The target is a Lachnospiraceae protein of the WXG100 family of type VII secretion substrates, and the sequence used may be a single domain of it. Its site is a helical surface on which acidic side chains lie beside hydrophobic patches.

Target sequence: MTSNIRLNYEKVMREAARLDGEENVFEEQVKKICGVAERLRHEWESPASAVCIQKIEQIAEEMTETRKKMQQTIELIELVATRIQHAEEETKRMAEQL

The binder is an antibody Fv, numbered sequentially along each chain, which starts as: VH: QVQLQESGAELVRPGASVKLSCKASGYPYFRIYINWVKQRPGQGLEWIGNIRINRASTNYNQKFKDKATLTVDKSSNTAYIQLSSPTSEDSAVYYCTRRVFSKYYWGQGTTLTVSA VL: DIQLTQSPALMSASPGEKVTMTCSASSSVTYLYWYQQKPRSSPKPWIYLADLLHSGVPARFSGSGSGTSYSLTISSMEAEDAATYYCQQKTWDPITFGGGTKLELK

Modelled complex:
């Protein structure tokens, strides 16, 4: 049994699930921030409001890039897990040939 | 044990709305995306879009934005694609696919025929 | 969107010949996949992560490449290998497919 490796893998994937959950909360906040910008655009038309809306949209863009990195990190964990499983399968196959 | 069960073949008249289903089973995961892929007879593969089951969030290929609507029933892990105002151009096999870790799994395909 | 260009679009090979087909991406991709499709059949997952064979895929198949340049190789052509091969990428949505390479038995 490869119990220590499989146990650590399960803990790592549990933390990946927590990261995914936090990204979901973050996504909802980005949507709310975009909503504020849209409402200001409809309610306030001036050079000053244009600058404020631009700053709000910049914040939302920066948050969106952070969301992408969070999901990319989860995908990296998935990739590493795939490579580890393949390496373990190759090691087993080689051992069976001895 | 990853399985994607698609609905059966459909024959529809032009303009009649049609809805195809894809039920995902066999590996519970916190992050399930169902992709939809179109293939017309003798043609290549086109990605239509995807939906994340537990969030119902969608991403569409711009080509299909006004043709396809992706929805989900979270309790049954079932994704749907609805095609608006079908024409003969929509006659194709529609596949659903799912990635689990770094492998893609495909449903059997659903043939849609839009009669003249 | 990342465009995948497969070359050649059509090729023939005799039994025993080495076959190599390519998939070029318009920009660097993270995940590259290959599918085999025979007439009147669904695409079958064939190679994942550029170089890992799906279960049941004969060992004569191999995949290689990184970044923007990928290839599928059959070390020794067999009649059952005649099919259309598609590449697919995923980097961050959207997914895109190549136009396919049709491999015929000569």
């Amino acid at each position: 049994m490869t119990s220590n490796i499989r146990l650590n893998y399960e803990k790592v994937m549990r933390e990946a699930a927590r990261l995914d959950g936090e990204e979901n909360v973050f996504e909802e906040q980005v949507k709310k921030i975009c909503g504020v910008a849209e409402r200001l655009r409809h309610e306030w038309e001036s050079p000053a409001s244009a600058v404020c809306i631009q700053k709000i949209e910049q914040i939302a863009e920066e948050m969106t890039e952070t969301r992408k990195k969070m999901q990319q990190t989860i995908e990296l964990i998935e990739l590493v897990a795939t490579r580890i499983q393949h390496a373990e399968e190759e090691t087993k196959r080689m051992a069976e040939q001895l | 044990q990853v399985q994607l069960q698609e609905s059966g073949a459909e024959l529809v008249r032009p303009g009649a709305s049609v809805k195809l289903s894809c039920k995902a089973s066999g590996y519970p995961y916190f992050r399930i995306y169902i992709n939809w892929v179109k293939q017309r007879p003798g043609q290549g593969l086109e990605w239509i879009g995807n939906i994340r089951i537990n969030r119902a969030s969608t991403n569409y290929n711009q080509k299909f934005k006004d043709k396809a609507t992706l929805t989900v029933d979270k309790s049954s892990n079932t994704a749907y694609i609805q095609l608006s105002s079908p024409t003969s151009e929509d006659s194709a096999v529609y596949y659903c696919t799912r990635r689990v870790f770094s492998k893609y799994y495909w449903g059997q395909g659903t043939t849609l025929t839009v009669s003249a | 969107d990342i465009q995948l260009t497969q070359s050649p679009a059509l090729m023939s090979a005799s039994p025993g010949e080495k076959v190599t087909m390519t998939c070029s991406a318009s920009s660097s991709v993270t995940y590259l996949y290959w599918y085999q499709q025979k007439p009147r059949s669904s695409p079958k997952p064939w190679i994942y992560l550029a170089d890992l064979l799906h279960s049941g895929v004969p060992a004569r198949f191999s995949g290689s490449g990184s970044g923007t340049s990928y290839s599928l190789t059959i070390s020794s052509m067999e009649a059952e290998d005649a099919a259309t091969y598609y590449c697919q990428q995923k980097t961050w949505d959207p997914i895109t497919f190549g136009g396919g390479t049709k491999l015929e038995l000569k």

All structures and binding outcomes described here come from computation, and none has been measured. Binder residues are marked heavy-chain or light-chain, and the residues they contact are the target's.

The first trial combines heavy-chain S102T with light-chain Y31F+D51F+L52F. The serine grazes E78, L79 and T82, the tyrosine rests on L79, the aspartate pairs with R83, and the leucine lies against R83 and H86. Predicted binding is greatly reduced. No reliable pose emerges, and the lost charge opposite R83 is one plausible cause.

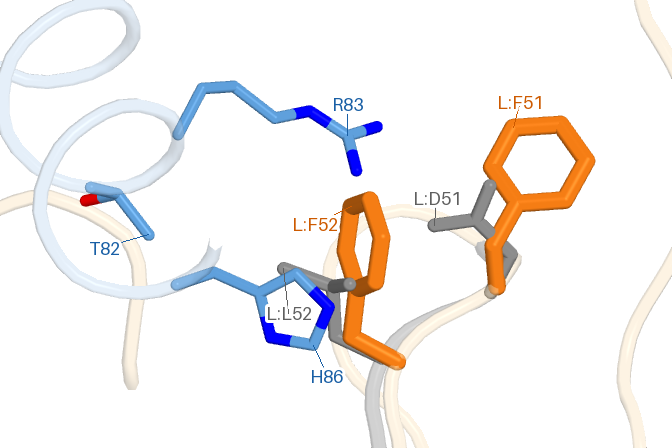
Light-chain D51F+L52F overlaid on the earlier pose near T82, R83 and H86, with old side chains gray, new ones orange and target residues blue. In every panel, a dashed line is a polar contact in that particular model; some don't hold up in repeat predictions, and the text doesn't count them.

The second trial pairs heavy-chain R55P with light-chain L49F. The arginine forms salt bridges with D20, E23 and E27 and a hydrogen bond with N24, while the leucine touches L79 and T82. The variant underperforms in silico and cannot be placed with confidence, perhaps because proline offers the acidic cluster neither charge nor a hydrogen-bond donor.

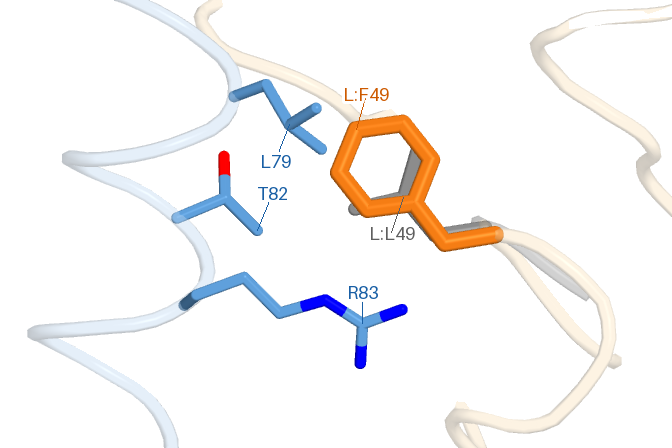
Light-chain L49F overlaid on the earlier pose near target L79, T82 and R83.

Heavy-chain F30N+R99Y next replaces a ring lying over A16, A17, D20 and I74 and an arginine paired with E75. The combination is predicted to be deleterious. Its pose is uncertain, and the loss of either nonpolar cover or the salt bridge could be responsible.

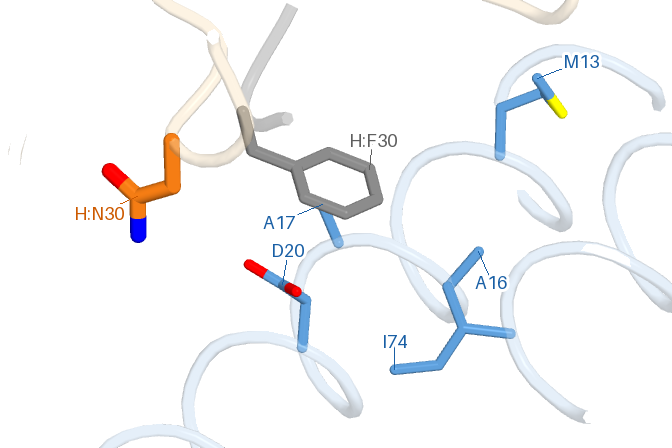
Heavy-chain F30N beside target A16, A17, D20 and I74.

In the fourth trial, heavy-chain R55N and light-chain Y31G alter the arginine at the acidic cluster and the tyrosine on L79. They are predicted to diminish binding sharply, leaving no dependable pose. Asparagine probably lacks the reach and charge of arginine, and glycine may loosen its loop.

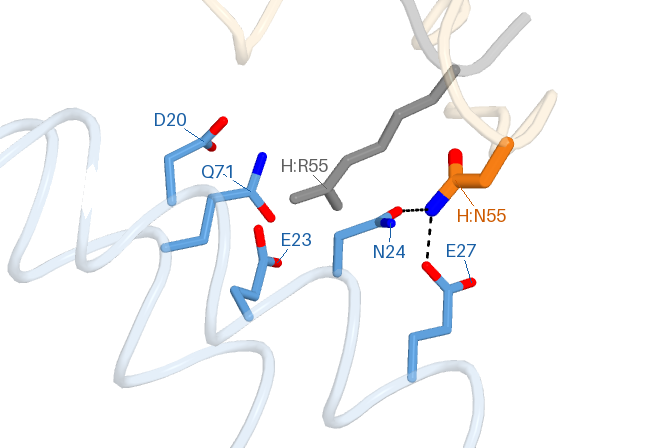
Heavy-chain R55N facing target D20, E23, N24 and E27.

Light-chain Y31A+I95T changes the same tyrosine on L79, along with an isoleucine that has no lasting target contact. Predicted binding is improved, and this becomes the best design so far. Neither new residue steadily touches the target, but heavy-chain F101 gains contact with A81, the heavy-chain S102 backbone hydrogen-bonds to T82, and light-chain Y48 meets H86. The benefit thus appears indirect and cannot be assigned to either substitution alone.

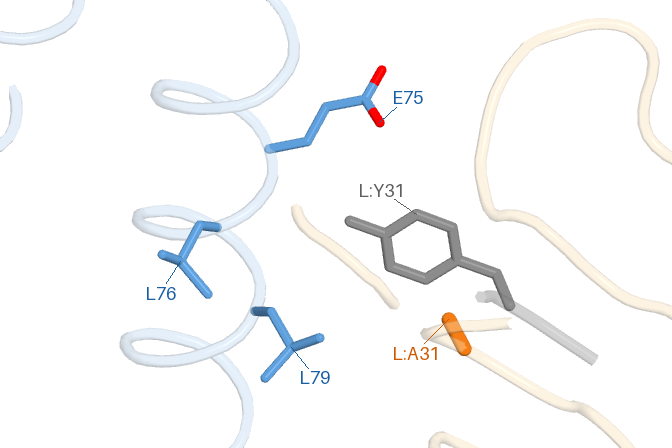
Light-chain Y31A near target E75, L76 and L79.

On that background, heavy-chain K103I and light-chain A31F replace two residues without persistent contacts. The pair is predicted to be neutral and is not kept. The isoleucine reaches T82 and the phenylalanine meets E75 and L79, which suggests that extra contact here need not bring a gain.

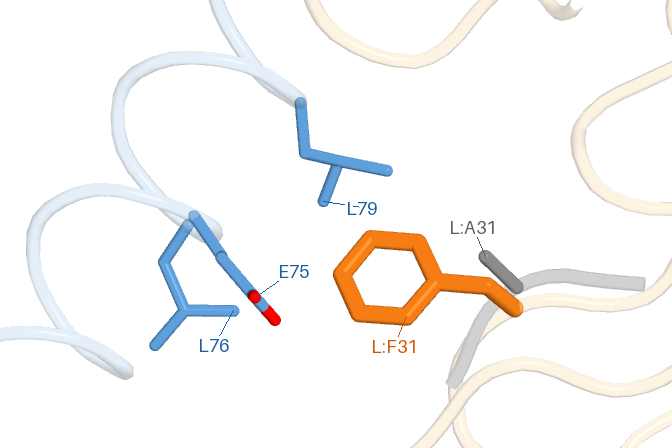
Light-chain A31F near target E75, L76 and L79.

The seventh trial joins heavy-chain V100I to light-chain K90H+T91S+W92L. The valine has no stable contact, the lysine pairs with E75, the threonine brushes E75, and the tryptophan leans on Q72. The result is far inferior by the score. Without a trustworthy pose the cause is unclear, though loss of the aromatic ring at Q72 is a candidate.

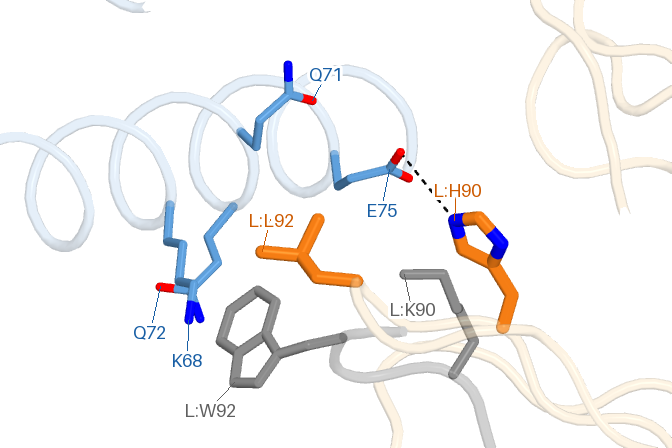
Light-chain K90H+W92L beside target K68, Q71, Q72 and E75.

Heavy-chain R55M+S102Q exchanges the arginine, now engaging D20, E23 and N24, and a serine hydrogen-bonded to T82 and the L79 backbone. Predicted binding is strongly reduced. Methionine lies against E27, E28 and K31, glutamine hydrogen-bonds to E75, and heavy-chain Y29 loses its packing against M13 and E78. The original polar contacts may help to align the neighbouring loops.

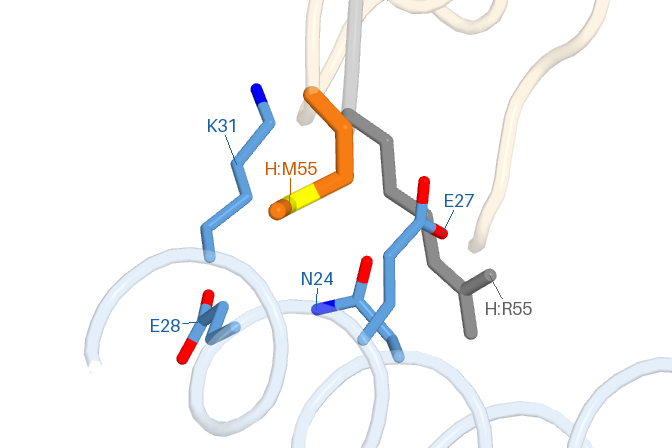
Heavy-chain R55M near target E27, E28 and K31, with the old binder superposed on the new pose.

The ninth trial, heavy-chain R99H with light-chain D51W, replaces the salt-bridge partners of E75 and R83 respectively. It underperforms markedly in silico. No convincing pose is found, as might follow from giving up two complementary charges together.

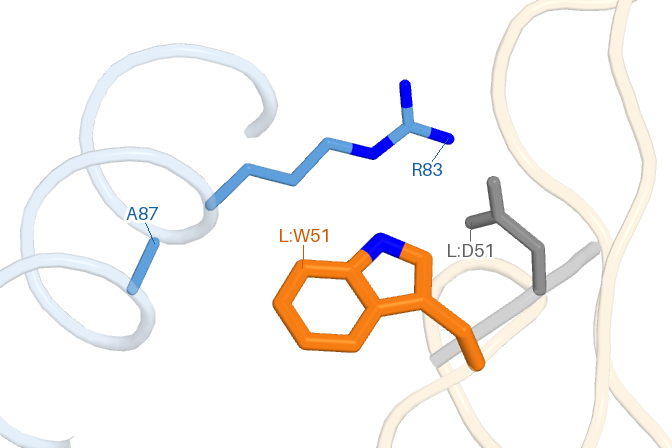
Light-chain D51W beside target R83 and A87.

Light-chain Y48D+L49I+L52I+L53I remodels the stretch covering L79, T82, R83 and H86, where the tyrosine hydrogen-bonds to H86 and the last leucine only skims it. The set is predicted to be highly deleterious, and its placement is unresolved. Removing the ring and moving the side-chain branches closer to the backbone may spoil the fit against the helix.

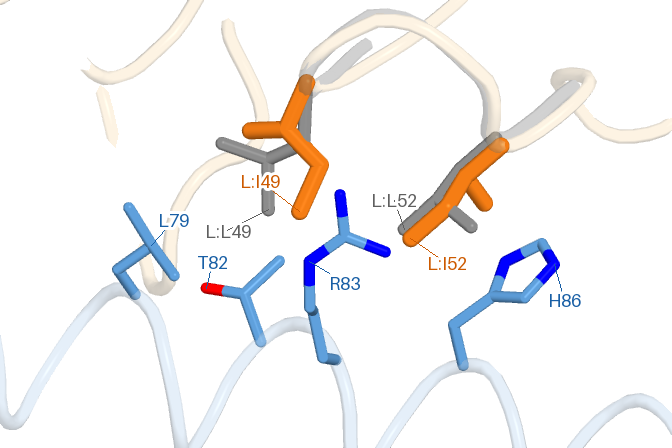
Light-chain L49I+L52I overlaid on the earlier pose near target L79, T82, R83 and H86.

In the eleventh trial, light-chain T30I+D51E changes a threonine at the edge of L79 and lengthens the aspartate paired with R83. This variant is inferior by the score. The pose shifts, with isoleucine against L76 and V80, glutamate merely grazing H86, and heavy-chain Y29 parted from M13 and E78. Keeping the charge does not preserve the salt bridge, possibly because the new hydrophobic contact draws the binder aside.

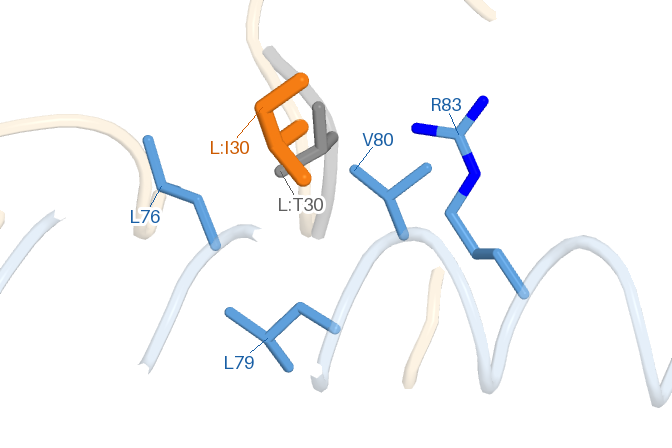
Light-chain T30I near target L76, V80 and R83, with the old binder superposed on the new pose.

Heavy-chain R55S with light-chain L52I then alters the arginine on D20, E23 and N24 and the leucine on R83 and H86. The pair is predicted to diminish binding considerably. In a displaced pose, serine hydrogen-bonds to E27 and K31, and isoleucine retains only H86. As with methionine, heavy-chain Y29 loses packing, consistent with the arginine acting as an anchor.

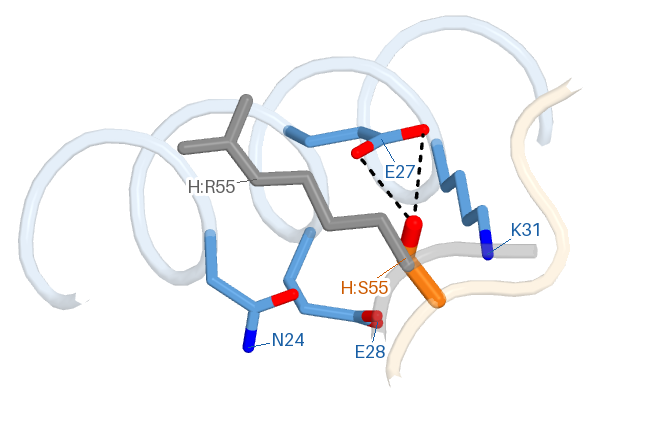
Heavy-chain R55S near target E27 and K31, with the old binder superposed on the new pose.

The thirteenth trial is heavy-chain Y29L+R31Y+R55T+F101W. The tyrosine contacts M13 and E78, the first arginine bridges E75 and E78, the second bridges D20 and E23, and the phenylalanine sits among Y9, M13, E78 and A81. Predicted binding is greatly reduced. There is no secure pose, and withdrawing two positive charges from an acidic surface is a likely contributor.

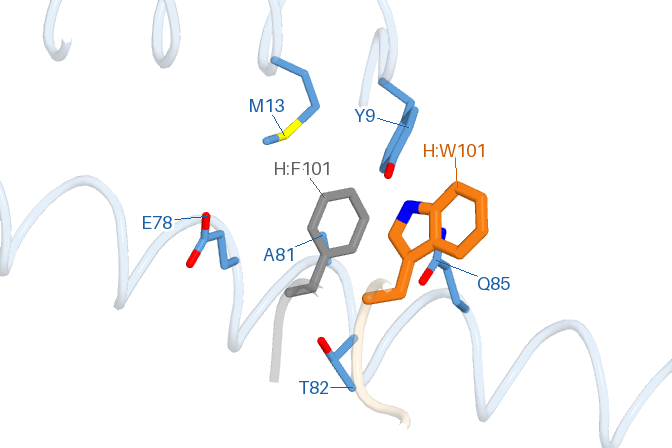
Heavy-chain F101W overlaid on the earlier pose near target Y9, M13, E78 and A81.

Next, heavy-chain F101L accompanies light-chain K90H+W92F+P94L. These replace the same phenylalanine, the lysine paired with E75, the tryptophan on Q72 and a proline without sustained contact. The variant outperforms the best design so far in silico and takes its place. Heavy-chain L101 touches only E78, light-chain H90 hydrogen-bonds to E75, light-chain F92 rests on K68 and Q72, and light-chain L94 finds no steady partner. Heavy-chain R31 gives up its hydrogen bond to Q71 and gains a salt bridge with D20, which may outweigh the approach of light-chain D93 to the like-charged E75. The contacts do not reveal which substitution matters most.

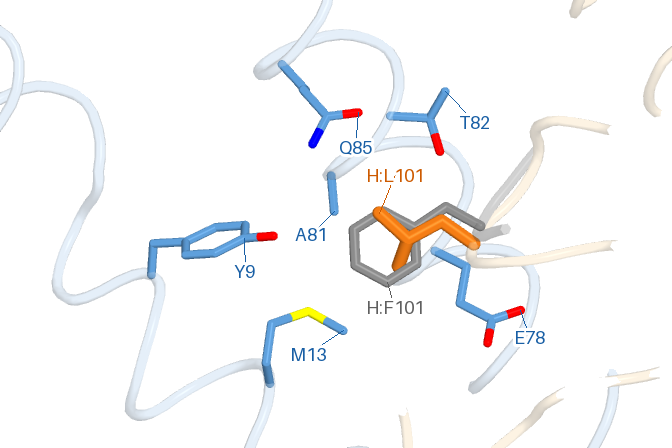
Heavy-chain F101L near target Y9, M13, E78 and A81.

From this design, heavy-chain S102P and light-chain L53A replace the serine bonded to L79 and T82 and the leucine skimming H86. They are predicted to be strongly deleterious. No pose is well defined, but proline lacks both the hydroxyl and the backbone amide hydrogen of serine, so it probably disrupts those bonds.

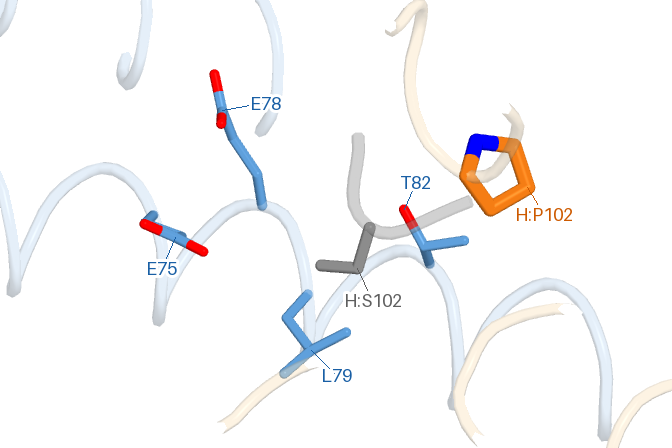
Heavy-chain S102P beside target E78, L79 and T82.

The sixteenth trial combines heavy-chain R31T+R55L+L101E with light-chain F92Y. Between them the arginines pair with D20, E23, E75 and E78, while the leucine touches E78 and the phenylalanine K68 and Q72. Predicted binding is reduced. The binder moves, with threonine hydrogen-bonding to D20 and N24, glutamate to Y9 and tyrosine to Q72, and the new leucine lying on E27. These contacts seem not to compensate for the lost salt bridges.

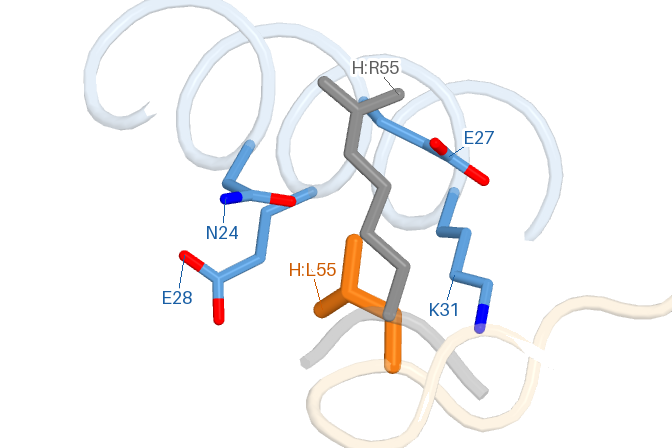
Heavy-chain R55L near target E27 and K31, with the old binder superposed on the new pose.

The best design overall is that of the fourteenth trial, carrying heavy-chain F101L and light-chain Y31A+K90H+W92F+P94L+I95T. It is far superior to the start by the score, although its interface is modelled with only moderate confidence.

Final sequence: VH: QVQLQESGAELVRPGASVKLSCKASGYPYFRIYINWVKQRPGQGLEWIGNIRINRASTNYNQKFKDKATLTVDKSSNTAYIQLSSPTSEDSAVYYCTRRVLSKYYWGQGTTLTVSA VL: DIQLTQSPALMSASPGEKVTMTCSASSSVTALYWYQQKPRSSPKPWIYLADLLHSGVPARFSGSGSGTSYSLTISSMEAEDAATYYCQQHTFDLTTFGGGTKLELK

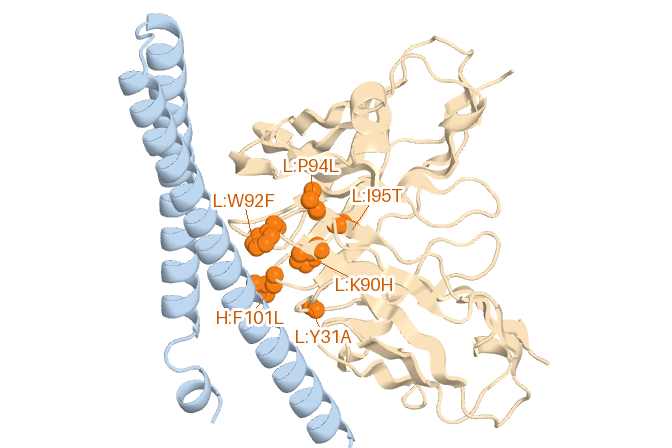
The whole final complex, with the target pale blue, the binder pale orange and side chains that differ from the start as orange spheres.

Because every trial combines substitutions, preferences at single positions remain inferences. The predictions favor heavy-chain arginines at 31, 52, 55 and 99 facing the target's D20, E23, E75 and E78, with position 55 the most often tested and 52 untested. Aromatic heavy-chain Y29 and F30 cover M13, A16 and A17, and the small, polar heavy-chain S102 bonds to L79 and T82. Light-chain Y48, L49 and L52 supply hydrophobic cover from L79 to H86, beside the short acidic light-chain D51 at R83.

The predictions also accommodate leucine at heavy-chain 101, alanine or phenylalanine at light-chain 31, a hydrogen-bonding partner for E75 at light-chain 90 and an aromatic ring at light-chain 92. They disfavor combinations that remove the interface arginines, replace light-chain D51 or heavy-chain S102, or gain new contacts while pulling heavy-chain Y29 away from M13 and E78.